The target is the urease accessory protein UreF from Bacillaceae.

Target sequence: MKSGKDVLKILHVQLDTMKNSDVIFLKEAFYAMKNNEVEALRHLDQYYTAFKLEEELAIASTKTGRSLLTGIIPLYTGKTLEALTHLKKLKISHYPVIYGAITSILDLSLEDAVYTYLYSSLSNLVYVSSRIIPLGQVESQKVLASIRDGMLNQPFDYESLTLNDISSFTPGLQLASLKHETLFSRLCMS

Starting minibinder: MSLIEEAKEIAKKWEKDKGLSFEEVLPSAQLYVAVNAKKTSGASVKEILEKQEELEEEVEKIEE

Predicted starting complex, target first:
Amino acid sequence: MKSGKDVLKILHVQLDTMKNSDVIFLKEAFYAMKNNEVEALRHLDQYYTAFKLEEELAIASTKTGRSLLTGIIPLYTGKTLEALTHLKKLKISHYPVIYGAITSILDLSLEDAVYTYLYSSLSNLVYVSSRIIPLGQVESQKVLASIRDGMLNQPFDYESLTLNDISSFTPGLQLASLKHETLFSRLCMS
Amino acid sequence: MSLIEEAKEIAKKWEKDKGLSFEEVLPSAQLYVAVNAKKTSGASVKEILEKQEELEEEVEKIEE
């Protein structure tokens, strides 16, 4: 049977995956929002849809992103509310993209945005995993504390990563791009 | 009222008023914690994550 060590191994794999995918989208959205680059945000959101090949995963990501924005808006007034309301009207919704944009508007540092995104995502994975691999509350807390400490003790250089690095670490994204072009070719022939 | 208790009350209100599950509103509550810990006390990223962990623990108690 699976132990907290097995869950922790899964979390480490997921952490490494997000460091080389979601975090890049989050960073690009954070800076795009700082620079008022609306079309860059839309491109990131569309690109993330292609990155998430499966429809159910894309729907879950957009639902989570929309829920975050809906929950945050009532907490603010003034210029912050205006910016968040404008963001909502853009219909950008994938979680890492919207998270980067929101944290930029709320004037968090990129470091705060990156680490809080990673923790929130991993804690949710532990919650979902506990329905399949039952861990007690104490074991779940130990697993999360371990991953938190690991993240803080091994800082990574997210500033050096760009969208080009995604294709190096996520062959599924390259495959989706090829399938998209092949589909257009077939449609043109039929 | 502590920051964690404020975040829990906000999550309960949204669950009630917006018809969202607690899981759906929890990211908003977590972000509220992060923003307020940073802005009111200059919390480090470590301190922010510790506060978010505390909120997760409190949320699990509510579900039980």

Every structure and binding outcome here comes from prediction, and none has been measured.

Could you say whether I48F, in the binder's third helix, is a favourable mutation? No, it is predicted to be strongly unfavourable. Ile48 only grazes the target's Asp112 and Thr116, and Phe48 finds no lasting partner. The binder moves, and its Ile10, Lys38 and Leu49 lose the target's Leu75, Leu108 and Thr116, respectively. The ring may fit poorly here. The starting design remains the parent sequence.

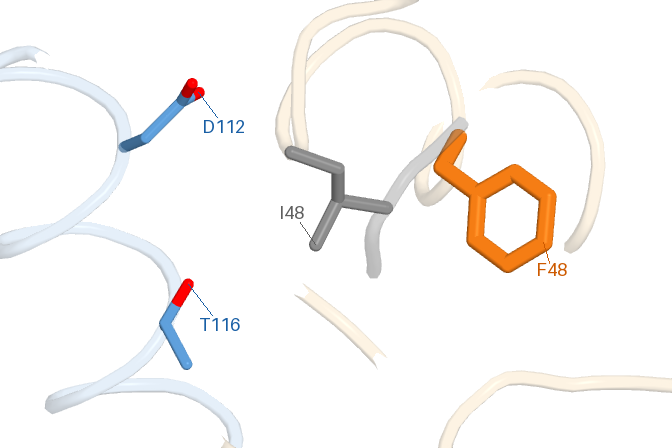
I48F beside the target's Asp112 and Thr116, with the old side chain gray, the new one orange and target residues blue. Here and below, any dashes link polar atoms that lie close in one sampled model; the text goes by what most predictions agree on, which may be fewer bonds.

What would you expect from L31Q, in the second helix? Expect much weaker binding. Leu31 nestles against the target's Leu68, Ile72 and Leu106, whereas Gln31 keeps Leu68 and trades the others for Tyr99. A polar amide is probably a poor match for this greasy patch.

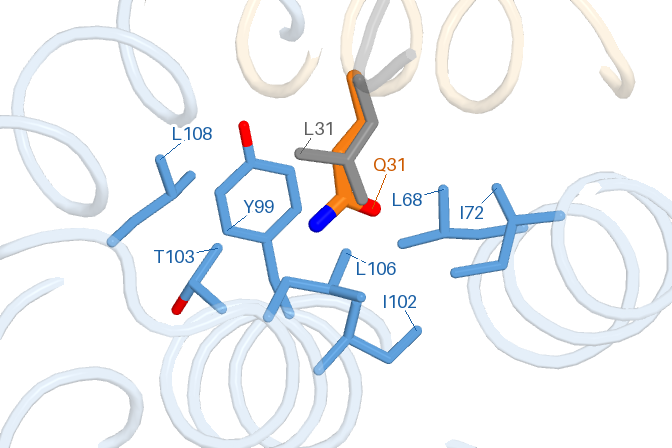
L31Q among the target's Leu68, Ile72, Tyr99, Ile102, Thr103, Leu106 and Leu108.

If the binder carried A34R, on the same helix, would binding get stronger? No, it is predicted to weaken sharply. Ala34 lightly brushes the target's Leu108 and Thr116. With arginine, the binder cannot be placed reliably, so there are no new contacts to interpret. A long, charged side chain may simply lack room.

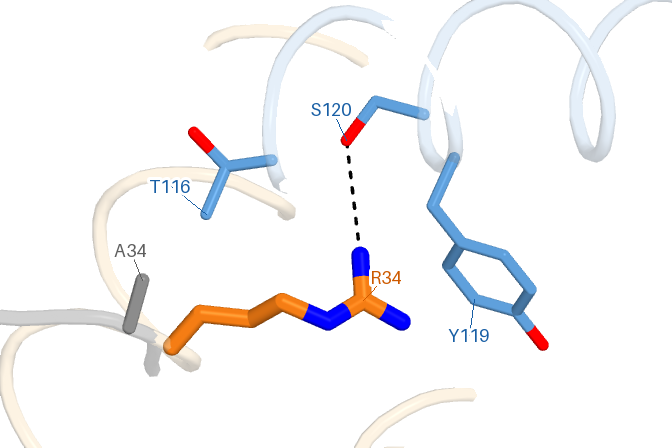
A34R with the target's Thr116, Tyr119 and Ser120.

How does L49V, in the third helix, change affinity? The prediction leaves it about the same. Leu49 lies against the target's Tyr115, Thr116, Tyr119, Arg148 and Leu152. Valine gives up Tyr115 and Thr116 but picks up Met151, so this surface seems to accept a smaller hydrophobic residue. The parent sequence keeps leucine.

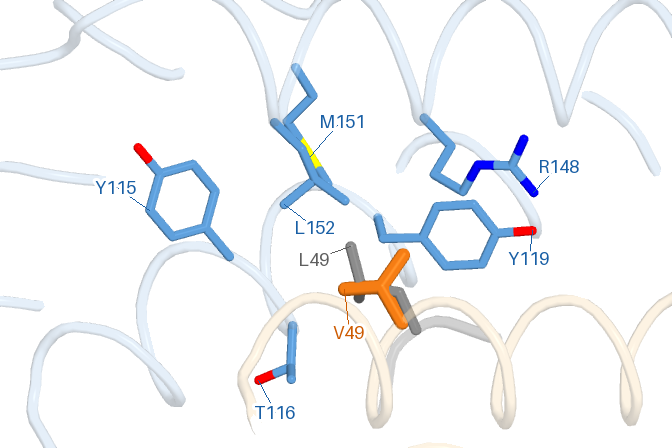
L49V with the target's Tyr115, Thr116, Tyr119, Arg148, Met151 and Leu152.

Is E50D, one position along, a favourable change? It is predicted to be neutral. Glu50 hardly reaches the target's Arg148, while Asp50 forms a salt bridge with it. The binder's Lys46 also comes near that arginine, and repulsion between them may cancel the benefit. The mutation is not kept.

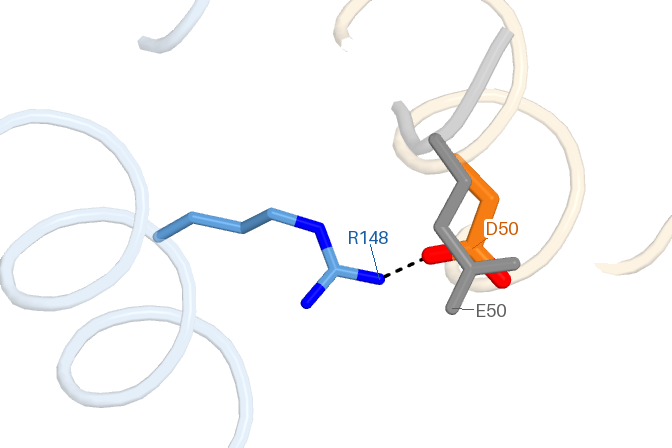
E50D beside the target's Arg148.

What would you expect if L20M were made in the loop between the first two helices? Expect stronger binding, probably. Leu20 just skims the target's Ser67, whereas Met20 settles against it, and the binder's Ser28 gains contact with the target's Ile72. Methionine's longer, flexible chain plausibly closes a small gap. L20M enters the parent sequence, and the rounds that follow build on it.

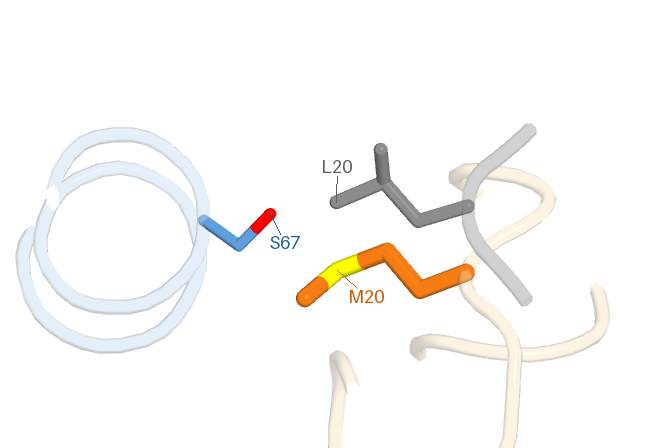
L20M beside the target's Ser67.

Would Q52M, in the third helix, make binding stronger? No, the modelled binding weakens instead. Gln52 rests on the target's Thr116 and Tyr119, and methionine keeps both while adding Ser120. The contacts do not explain the decline, though these hydroxyl-bearing neighbours may prefer a polar amide. Gln52 stays.

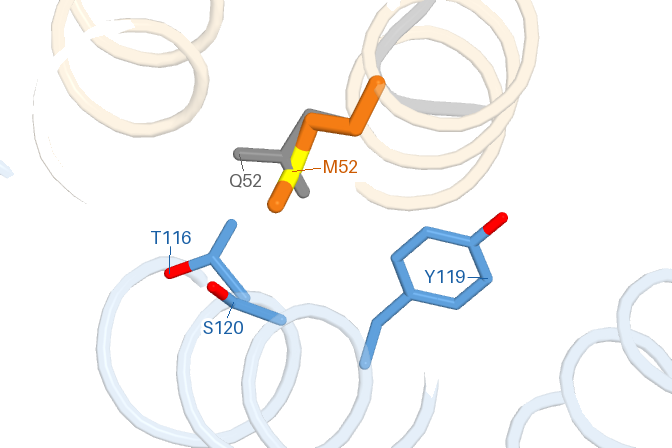
Q52M with the target's Thr116, Tyr119 and Ser120.

What does K61E, near the end of the third helix, do to affinity? It probably changes little in the prediction. Lys61 has only a glancing contact with the target's Gln137, and Glu61 has no persistent one. The binder does reposition: its Ile10 and Trp14 leave the target's Leu75 and Gly71, while its Ile4 and Pro27 find Ser123 and Tyr95. These exchanges may balance out, and the parent sequence stands.

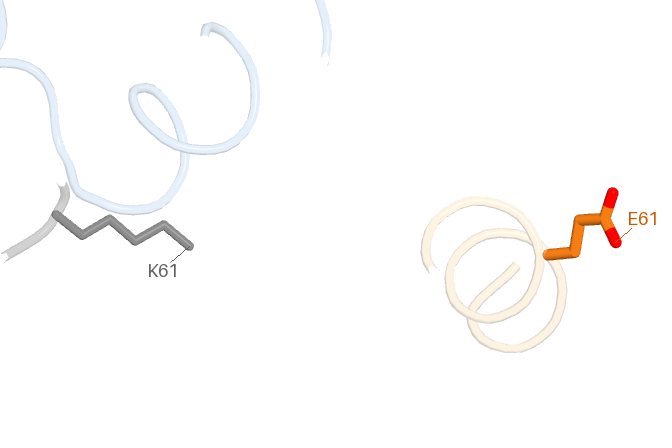
K61E, with the old binder laid onto the new pose and no target residue near enough to draw.

Could you say whether I10V, in the first helix, helps? No, it is predicted to do considerable harm. Both isoleucine and valine touch the target's Leu75, but with valine the binder's Trp14 loses its hydrogen bond to the backbone of the target's Gly71, and the binder's Glu24 parts from Ser67. Isoleucine's extra carbon may help hold its neighbours in place.

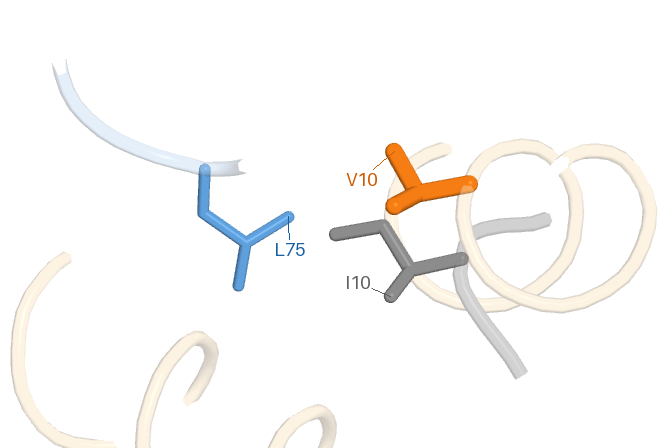
I10V beside the target's Leu75.

What would you expect from E57D, in the third helix? Expect weaker binding, likely. Glu57 leans on the target's Gln141. Asp57 keeps that contact and adds hydrogen bonds, to Gln141 and through backbone to Gln137, so the contacts leave the result unexplained. Aspartate is less comfortable in a helix than glutamate, which could contribute.

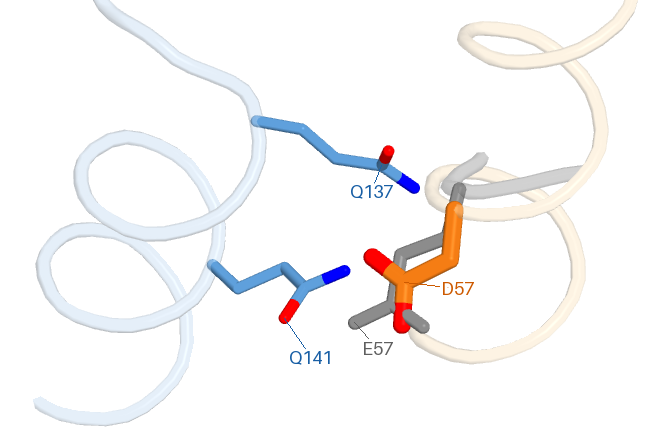
E57D with the target's Gln137 and Gln141.

If the second helix carried E23R, would binding get stronger? No, predicted binding stays about the same. Glutamate and arginine both lie against the target's Tyr127, suggesting that the carbon stem matters more here than the charged tip. Elsewhere, the binder's Phe22 loses that tyrosine, and its Leu31 swaps the target's Leu106 for Tyr99. The mutation is set aside.

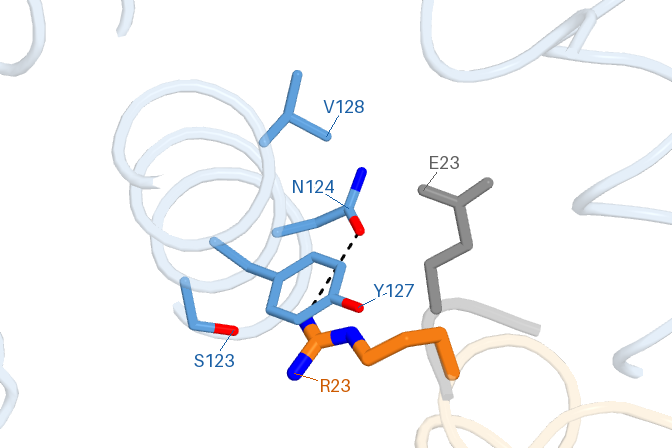
E23R with the target's Ser123, Asn124, Tyr127 and Val128.

How does V45A, early in the third helix, change affinity? It lowers the predicted affinity greatly. Val45 presses against the target's Tyr115, whereas alanine makes only faint contact with Asp112 and Leu152. The binder's Trp14, Phe22 and Lys38 also lose their packing against Gly71, Tyr127 and Leu108, respectively. Valine's bulk seems to help seat the whole binder.

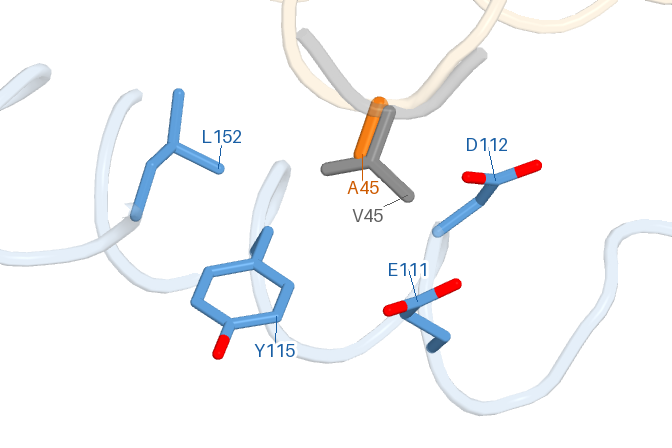
V45A with the target's Glu111, Asp112, Tyr115 and Leu152.

Is I48L, in the third helix, a favourable mutation? No, it is predicted to be unfavourable, though less severely than phenylalanine was in its round. Leucine likewise fails to keep isoleucine's light touch on the target's Asp112 and Thr116, and the binder's Glu24 loses Ser67. Since both replacements are hydrophobic, isoleucine's shape is the likelier requirement, perhaps for packing within the binder.

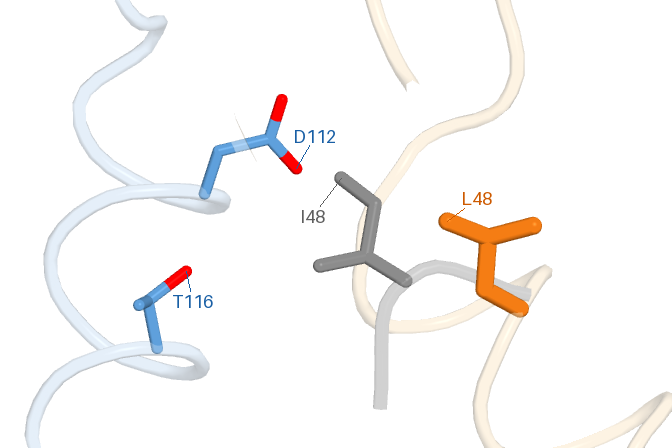
I48L beside the target's Asp112 and Thr116.

What would you expect from L31I, in the second helix? Expect far weaker binding. Isoleucine retains the target's Leu68 and Ile72 but, like glutamine, exchanges Leu106 for Tyr99. The binder slides, pulling its Ile10 off the target's Leu75 and its Trp14 off Gly71. Polarity cannot explain both substitutions, so this patch appears to need leucine's particular shape.

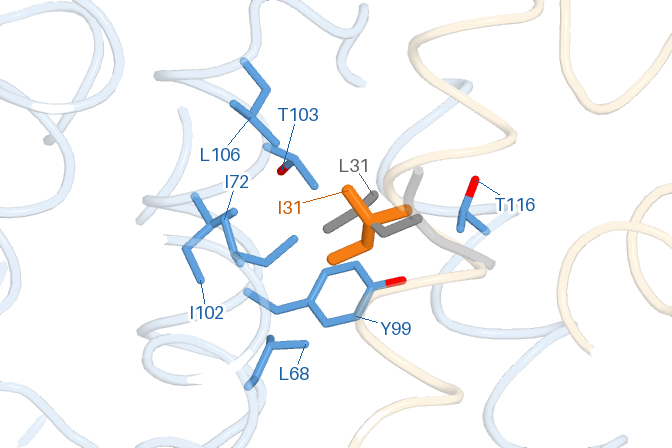
L31I among the target's Leu68, Ile72, Tyr99, Ile102, Thr103, Leu106 and Thr116.

If the third helix carried E56Y, would binding get stronger? Yes, it is predicted to get stronger. Glu56 contacts the target's Ser123. Tyr56 keeps this contact, extends to Tyr127 and Leu144, and hydrogen-bonds to the backbone of Tyr127. The binder's Glu53 also gains a hydrogen bond to the target's Tyr119. A ring tipped with a hydroxyl seems well suited to a site offering both nonpolar surface and an accessible backbone. E56Y joins the parent sequence.

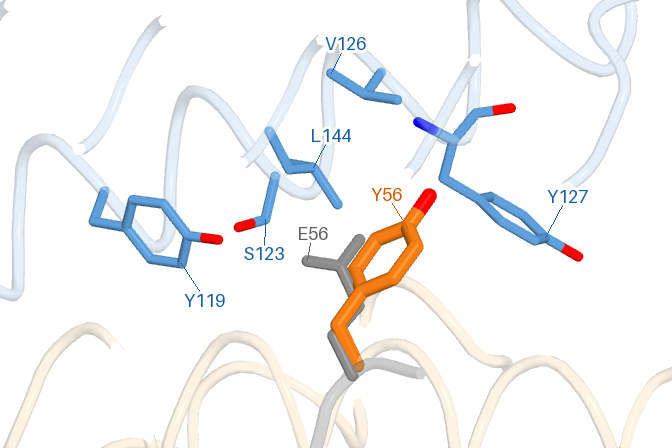
E56Y with the target's Tyr119, Ser123, Val126, Tyr127 and Leu144.

The best design overall carries L20M and E56Y. Its modelled interface is confident, and its predicted binding is far better than that of the starting design.

Final sequence: MSLIEEAKEIAKKWEKDKGMSFEEVLPSAQLYVAVNAKKTSGASVKEILEKQEELYEEVEKIEE

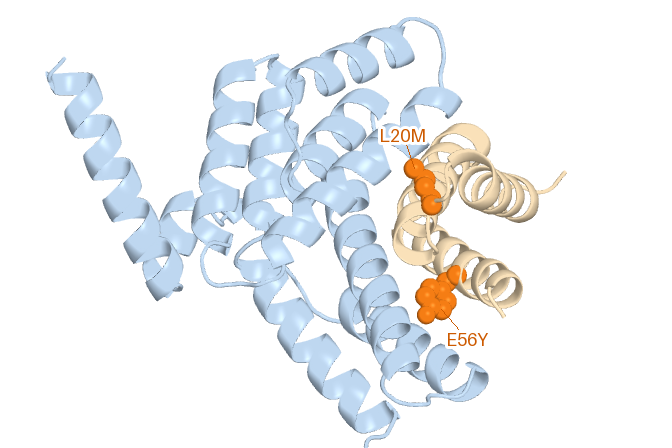
The whole final complex, with the target pale blue, the binder pale orange and the side chains that differ from the start as orange spheres.

So what does this target want from a binder? The predictions favour closely fitted hydrophobic side chains over its Ile72, Leu75, Leu106 and Leu108, supplied by the binder's Ile10, Trp14, Leu31, Tyr32 and Val35, although only positions 10 and 31 of these were varied. They favour methionine at binder position 20, against the target's Ser67 and Thr70. Along the third helix, they favour valine at 45 against Tyr115, leucine or valine at 49 against Tyr119 and Leu152, glutamine at 52, tyrosine at 56 beside Tyr127 and Leu144, and glutamate at 57. The binder's Lys38 and Glu53 form salt bridges with the target's Asp112 and Arg148, though neither was tested.

The predictions argue against shrinking binder positions 10 or 45, reshaping Leu31 or Ile48, and putting arginine in place of Ala34. Reversing the charge at 23 or 61 makes little difference. An added salt bridge or hydrogen bond is no guarantee of better predicted binding, while the mutations that help extend a side chain onto nearby target surface and leave the established packing largely intact.